# Refining a two-helix minibinder against a hemerythrin HHE domain

The target is a hemerythrin HHE cation-binding domain-containing protein from *Corynebacterium*, shown here as a sequence that may be one domain of the whole. Domains of this family are typically helical bundles that hold metal ions.

Target sequence: MEALRRHIYLEEEIVFPHLQRGTLMMPLMVMREEHGQLWQRIDAHAESVQNQSGEPNKVEEICPEILALLDRHNQKEEPIIYPHMDADLSSDDQEKIRDLLAGGAMPSDWVCEAMR

The binder is a 66-residue minibinder whose contacts come mainly from two helices.

Starting design: MSRRRRRPRPSASEILRAVDRQARRRYRRAVRRVGRLPSPERADEYLELMAEIDEELRELERRLAR

Modelled complex:
């Protein structure tokens, strides 16, 4: 589920710092909290897959929880955050995002803010 | 070629939305497929499938970002 981690990384490191103003302060706080919930579940999923101990249904429980969280997260993010992301980020910041997606890497030891 | 189109580059938000939608679709399918296999084989097959999906999503990101 590394694509989900890259999405969180891009938002917290490149997007959110440029959108923290006025009416977005509370929505961004909610997004960071939900990133923490997602990150915790992605970690639990990765551990469950690697540490098969005879609990074969753990993956079947964790993955649907991640997908449900992600659905609720995106339903808030898309109408509230994305319009400002498209309108308010500088061309340089948008190119930073594209460069990361095209061939960059997030730091291997990075964790989302809520998990620190 | 009459079907070849030049599209505007998608925005960063359009790329993230497209990748997330594909991720949800692929992960949901993967869980249901592997849930029908014997327990020891499920772990190995699921790990391989997750790696395959991660490569697919990485390729999608690169393609849309260019």
């Amino acid at each position: 589920m590394e694509a989900l981690r890259r999405h969180i990384y891009l938002e917290e490191e490149i997007v959110f710092p440029h959108l923290q103003r006025g009416t977005l302060m509370m929505p961004l706080m909610v997004m960071r909290e939900e990133h923490g919930q997602l990150w915790q579940r992605i970690d639990a999923h990765a551990e469950s897959v690697q540490n098969q101990s005879g609990e074969p249904n753990k993956v079947e429980e964790i993955c649907p929880e991640i997908l449900a969280l992600l659905d609720r997260h995106n339903q808030k993010e898309e109408p509230i955050i994305y319009p400002h992301m498209d309108a308010d980020l500088s061309s340089d910041d948008q190119e930073k995002i594209r460069d990361l997606l095209a061939g960059g890497a997030m730091p291997s030891d990075w964790v989302c803010e809520a998990m620190r | 070629m009459s079907r070849r189109r030049r599209r505007p580059r998608p925005s960063a938000s359009e790329i993230l939305r497209a990748v997330d939608r594909q991720a949800r679709r692929r992960y949901r399918r993967a869980v249901r497929r592997v849930g029908r296999l014997p327990s020891p084989e499920r772990a190995d097959e699921y790990l391989e499938l997750m790696a395959e999906i991660d490569e697919e999503l990485r390729e999608l990101e690169r393609r849309l970002a260019r």

In the starting model, the binder lay across a mostly helical surface of the target. Its first contact helix ran past the target's His7, Leu67, Asp71, Glu78 and Met85. Along it, the binder's Tyr27 packed against Met1, Leu4 and Leu67, while Arg24 and Arg28 formed salt bridges with Asp71. The second helix placed Tyr46 and Leu47 near the target's Val49, Asp54 near the chain start at Met1 and Glu2, and Glu61 beside Arg6. Close to the binder's C-terminus, Ala65 sat against Arg98, Leu101 and Ala102.

Structures and binding effects alike are computed estimates, and none has been tested at the bench.

Each step below made one swap in the template, meaning the best design so far. A swap was carried forward only if the new design ranked above that template.

## 1. Leu64Tyr

Position 64 lies near the end of the binder's second helix. Swapping its leucine for tyrosine was predicted to be neutral, so the template kept Leu64. The leucine had only slight contact with the target's Arg98, and the tyrosine did no more. Elsewhere, the binder's Asp20 gained a hydrogen bond to Asn74, while Ala43 lost its packing against Gln52. A larger, more polar side chain probably mattered little here because it found no new partner on the target.

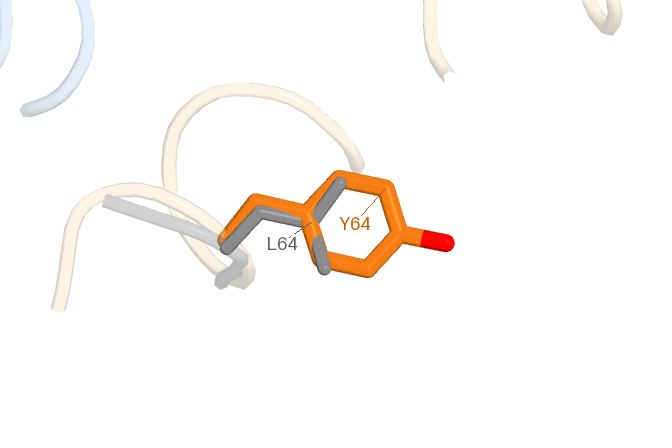
Close-up of the Leu64Tyr swap, with the old side chain in gray and the new one in orange; target residues would be blue, but none is close enough to be drawn. Throughout, dashed lines are the polar contacts of just the one model drawn; a bond that most other predictions lack is treated as absent in the text.

## 2. Leu64Phe

The same position was then given phenylalanine, and predicted affinity was essentially unchanged; Leu64 stayed. The one new contact was a hydrogen bond from the binder's own backbone at residue 64 to the target's Arg98, so the aromatic ring itself was not making it. Together with the tyrosine result, this suggests that the site is tolerant because its side chain sits at the margin of the interface.

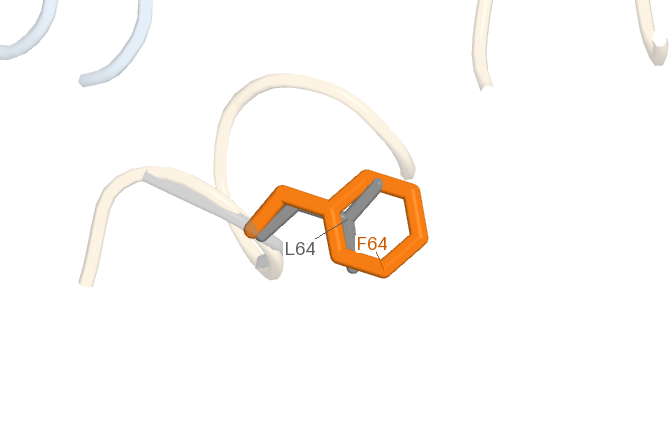
Close-up of the Leu64Phe swap, with no target residue close enough to be drawn.

## 3. Arg17Phe

Arg17 sits on the binder's first helix, facing the target's Glu78. Replacing it with phenylalanine left the design ranking about level with the template, which was retained. The arginine had packed against Glu78 and formed a salt bridge with it. The phenylalanine gave up that charge pairing but still touched Glu78 and added packing against Tyr82. A plausible reading is that the aromatic contact roughly made up for the lost salt bridge.

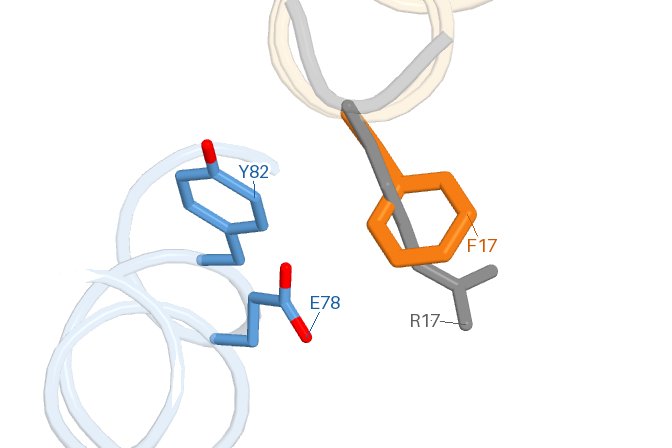
Close-up of the Arg17Phe swap, with target residues Glu78 and Tyr82.

## 4. Arg66Ala

Arg66 is the binder's last residue, in the loose tail beyond the second helix. Trimming it to alanine was predicted to make no real difference to binding, and the arginine remained in the template. Both side chains had only marginal contact with the target's Arg98. Since arginine and Arg98 carry the same charge, there was no attraction between them to lose.

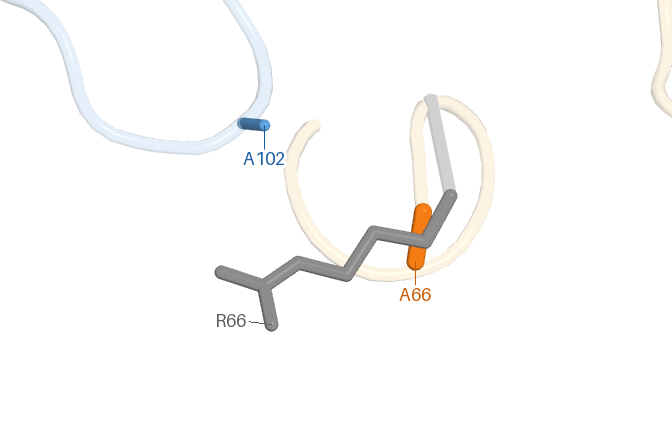
Close-up of the Arg66Ala swap, with target residue Ala102.

## 5. Glu61Trp

Glu61 lies on the second helix, where it formed a salt bridge with the target's Arg6 and packed against Leu101. With tryptophan in its place, the design was predicted to bind more weakly, so Glu61 was kept. The large ring reached more of the target, touching Ala3, Arg6, His7 and Leu101, and the binder's Asp54 gained packing against Met1. Even so, the extra contact apparently did not repay the loss of a negative charge beside a positively charged arginine.

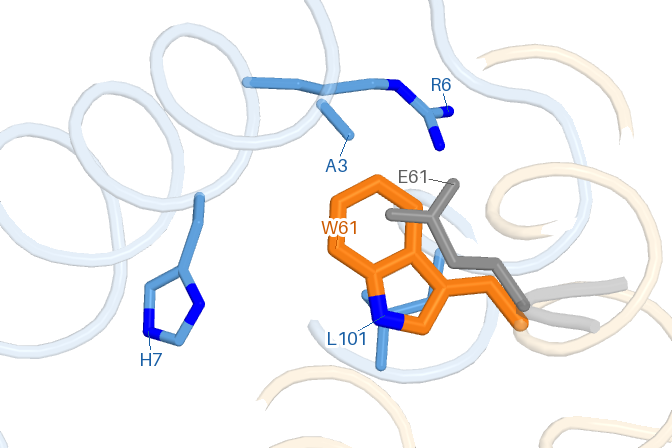
Close-up of the Glu61Trp swap, with target residues Ala3, Arg6, His7 and Leu101.

## 6. Asp54Glu

Asp54, also on the second helix, used its side chain to hydrogen-bond to the target's backbone at Met1 and Glu2. Exchanging it for glutamate was predicted to be beneficial, and Glu54 became part of the template. The new side chain kept both hydrogen bonds, added one to the backbone of Ala3, and packed against Met1 as well as Glu2. Glutamate has the same charge as aspartate but is longer, and that extra reach probably explains the added contacts.

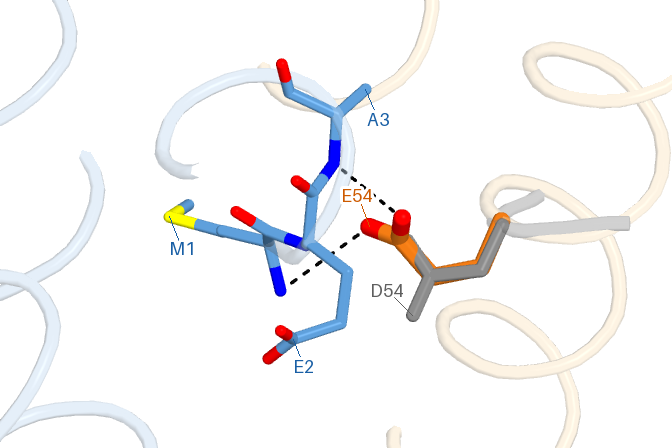
Close-up of the Asp54Glu swap, with target residues Met1, Glu2 and Ala3.

## 7. Glu61Asn

With Glu54 in place, position 61 was changed again, this time to asparagine. The result ranked worse than the template, and Glu61 stayed. The glutamate had paired with the target's Arg6 and packed against both Arg6 and Leu101; the asparagine kept only the Leu101 contact. Asparagine is polar but uncharged, so it could not replace the salt bridge, which fits the earlier tryptophan result.

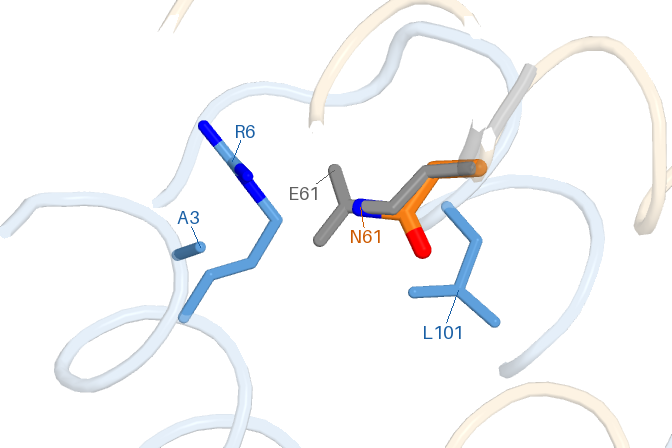
Close-up of the Glu61Asn swap, with target residues Ala3, Arg6 and Leu101.

## 8. Ala65Leu

Ala65 sits near the end of the second helix, packed against the target's Arg98, Leu101 and Ala102, with its backbone hydrogen-bonded to Arg98. Putting leucine there weakened predicted binding, and the alanine was retained. The leucine touched the same three target residues, but the backbone hydrogen bond disappeared. Contacts at the binder's Tyr27, Arg28 and Arg62 were also lost, although Leu16 gained one with Leu101. The likeliest explanation is that the larger side chain crowded a spot suited to a small one.

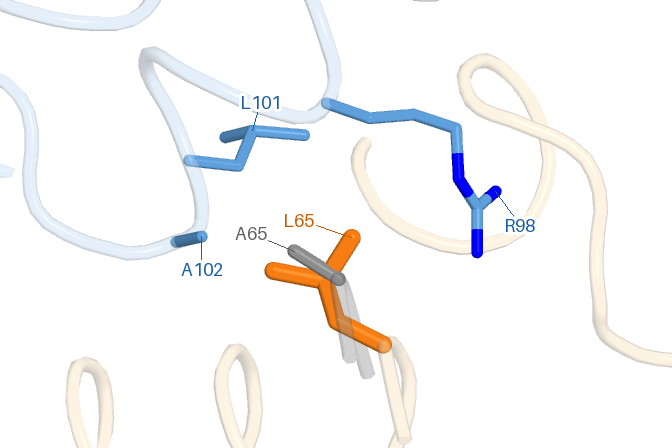
Close-up of the Ala65Leu swap, with target residues Arg98, Leu101 and Ala102.

## 9. Ala43Arg

Ala43 lies in the early part of the second helix, against the target's Gln52. An arginine at this position was predicted to be neutral, leaving Ala43 in the template. The new side chain kept the Gln52 contact and formed hydrogen bonds to the target's backbone at Val49 and Asn51. Against that, the binder's Arg42 lost its salt bridge with Glu60, and Tyr27 and Arg28 each lost a packing contact. The gains and losses may simply have offset one another.

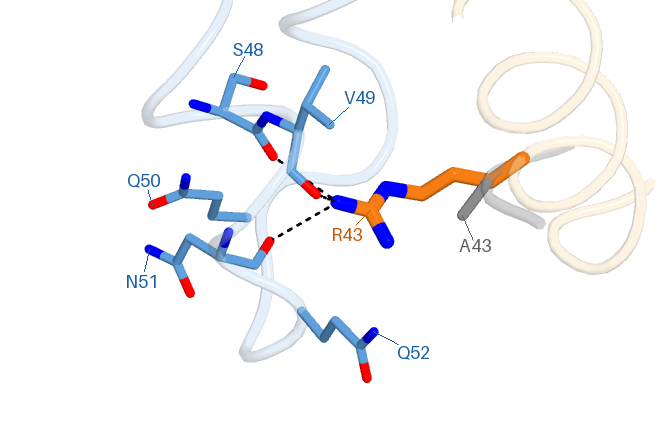
Close-up of the Ala43Arg swap, with target residues Ser48, Val49, Gln50, Asn51 and Gln52.

## 10. Tyr27Phe

Tyr27 is on the first helix, among the target's Met1, Leu4 and Leu67. Changing it to phenylalanine, which removes only the hydroxyl group, was predicted to be deleterious, and the tyrosine was kept. Phenylalanine still packed against Met1 and Leu67 but no longer against Leu4. Farther away, Asp20 lost its packing against His7, and Ala65 lost its backbone hydrogen bond to Arg98. No hydrogen bond to the tyrosine's hydroxyl appeared in the model, so the contacts only partly account for the drop.

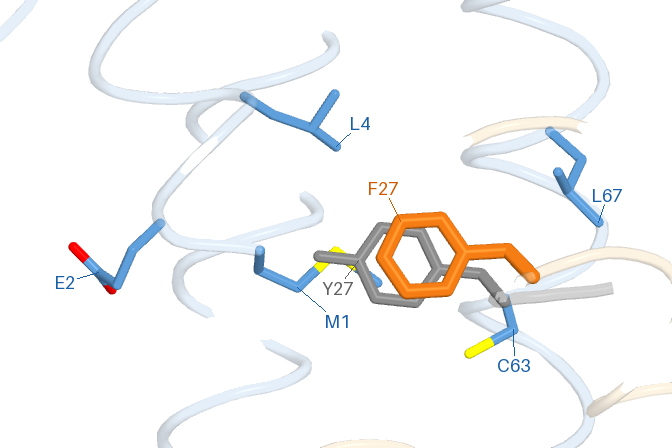
Close-up of the Tyr27Phe swap, with target residues Met1, Glu2, Leu4, Cys63 and Leu67.

## 11. Ala12Val

Ala12 begins the first helix and packed against the target's Ile97. Valine in its place gave a predicted affinity much like the template's, so the alanine remained. The larger side chain kept Ile97 and added contacts with Met85 and Gln94, while Asp20 elsewhere lost its packing against His7. Valine's extra nonpolar bulk evidently fit, but the added contact brought no clear predicted gain.

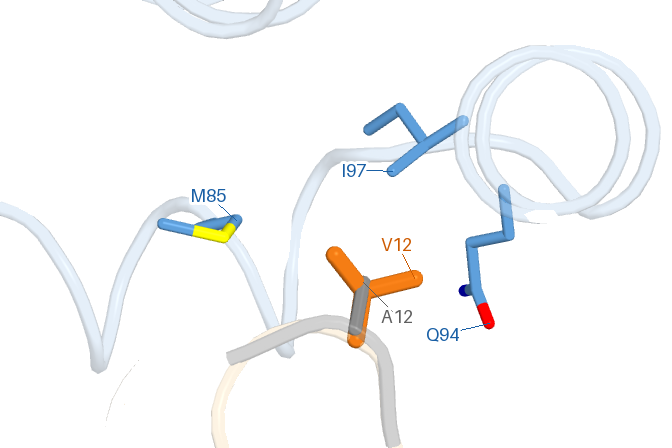
Close-up of the Ala12Val swap, with target residues Met85, Gln94 and Ile97.

## 12. Leu16Met

One turn farther along the first helix, Leu16 packed against the target's His7 and Met85. Its replacement by methionine ranked on a par with the template, and Leu16 was kept. Methionine held both contacts and added Glu11; Ser13 also gained packing against Met85, while Ala43 lost its contact with Gln52. Both side chains are nonpolar and similar in size, which probably explains the small effect.

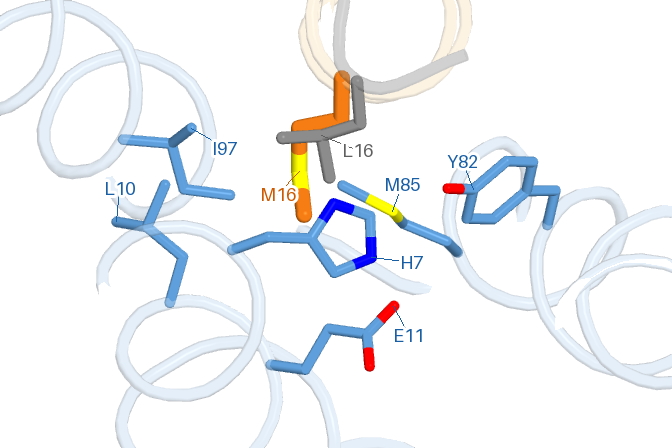
Close-up of the Leu16Met swap, with target residues His7, Leu10, Glu11, Tyr82, Met85 and Ile97.

## 13. Ala65Met

Position 65 was revisited with methionine, and the design was predicted to bind far more weakly. Ala65 therefore stayed. Methionine kept contact with the target's Arg98 and Ala102 but lost Leu101, along with the backbone hydrogen bond to Arg98. Tyr27, Arg28 and Glu54 each lost a packing contact too. As with leucine, the probable problem is too much bulk where alanine fits.

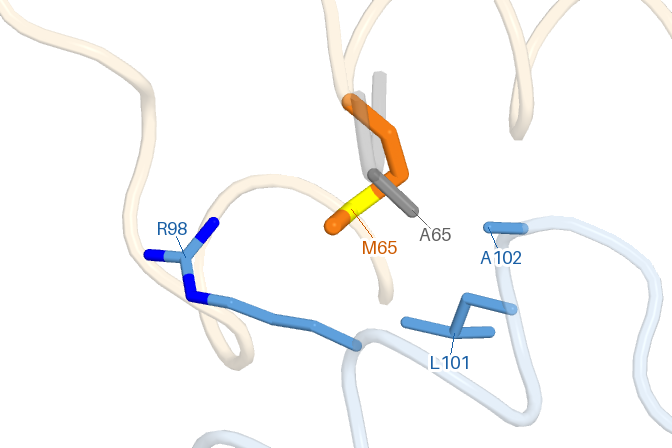
Close-up of the Ala65Met swap, with target residues Arg98, Leu101 and Ala102.

## 14. Ala23Arg

Ala23, on the first helix, had only a glancing contact with the target's Leu4. With arginine there, predicted binding was stronger, and Arg23 joined Glu54 in the template. The new side chain packed against Leu4 and Leu70, probably through the long nonpolar part that arginine carries before its charged end. The surroundings shifted as well: Leu16 gained contacts with Tyr82 and Leu101, and Arg17 exchanged its salt bridge with Glu78 for a hydrogen bond to that residue's backbone. Asp20 lost its contacts with His7.

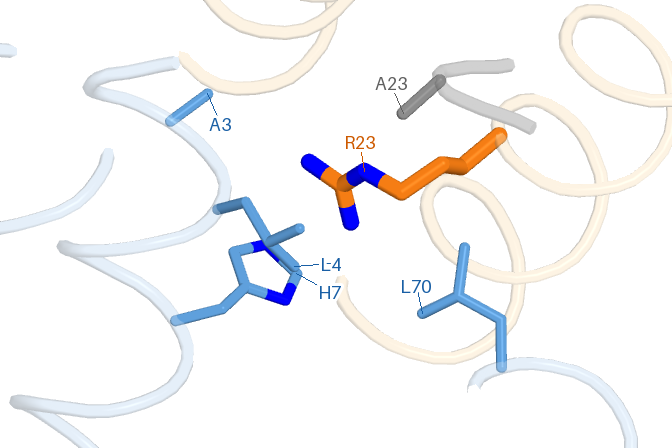
Close-up of the Ala23Arg swap, with target residues Ala3, Leu4, His7 and Leu70.

## 15. Glu61Asn

The asparagine swap at position 61 was repeated in the updated template, and this time predicted affinity decreased sharply. Glu61 was kept once more. In this template the glutamate was modelled with a hydrogen bond to the target's His7 and packing against Leu101; asparagine retained only the latter. Glu54 gained hydrogen bonds to the backbone of Met1 and Glu2, yet Ala43 lost contacts with Pro56 and Val59. The shorter, uncharged side chain again seems a poor stand-in for glutamate.

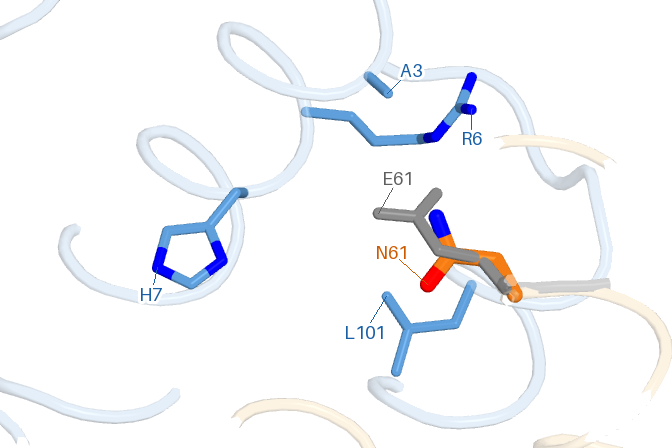
Close-up of the Glu61Asn swap in the updated template, with target residues Ala3, Arg6, His7 and Leu101.

## 16. Leu47Met

Leu47 sits on the second helix, packed against the target's His45, Ser48, Val49 and Val59, with its backbone hydrogen-bonded to His45. Methionine there was predicted to bind less tightly, so the leucine stayed. The methionine touched only Val49 and Val59, and the backbone hydrogen bond was gone. New contacts at Val31 and Glu54 did not compensate. Both side chains are nonpolar, so the lost contacts are a better explanation than any change in polarity.

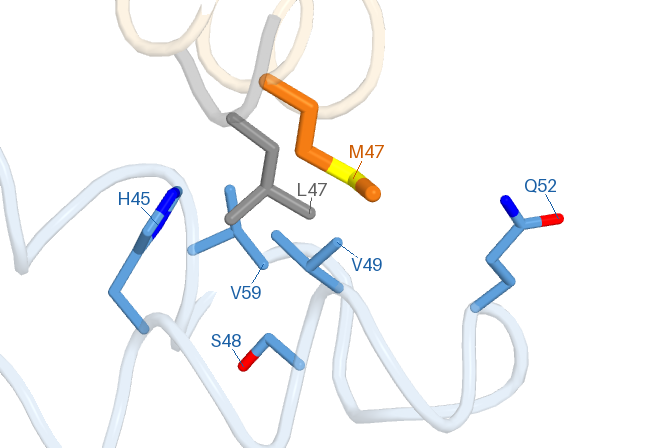
Close-up of the Leu47Met swap, with target residues His45, Ser48, Val49, Gln52 and Val59.

## The final design

The best design overall was the template from step 14, which carries Ala23Arg/Asp54Glu. It was predicted to bind far more tightly than the starting design, and its modelled interface was a confident one.

Final design: MSRRRRRPRPSASEILRAVDRQRRRRYRRAVRRVGRLPSPERADEYLELMAEIEEELRELERRLAR

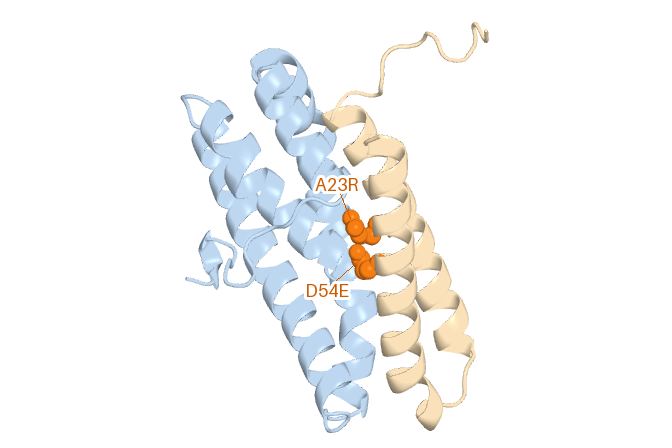
The whole final complex, with the target in pale blue, the binder in pale orange, and the side chains that differ from the start shown as orange spheres.

## What this target wants from a binder

The predictions favor an acidic side chain at binder position 54, with glutamate ahead of aspartate, to meet the exposed backbone near the target's Met1. They also favor glutamate at 61, beside Arg6 and His7: tryptophan and asparagine both did worse there, despite tryptophan's wider contact. At position 23, a long arginine lying against Leu4 and Leu70 outranked alanine, though no other long side chain was tried, so the value of its charge is unknown.

Position 65 calls for a small residue near Arg98, Leu101 and Ala102, since both leucine and methionine were costly. Leucine is favored over methionine at 47, against His45 and Val49, and tyrosine over phenylalanine at 27, although the reason for the latter is less clear.

Positions 12, 16, 17, 43, 64 and 66 tolerated the swaps tried, so they offer freedom more than leverage. The salt bridges from Arg24 and Arg28 to Asp71 persisted in the final model, but neither arginine was varied, so their importance remains untested. What the predictions advise against is adding bulk at 65 or giving up the glutamate at 61 for the sake of more contact: across these steps, extra contact alone was no guarantee of stronger predicted binding.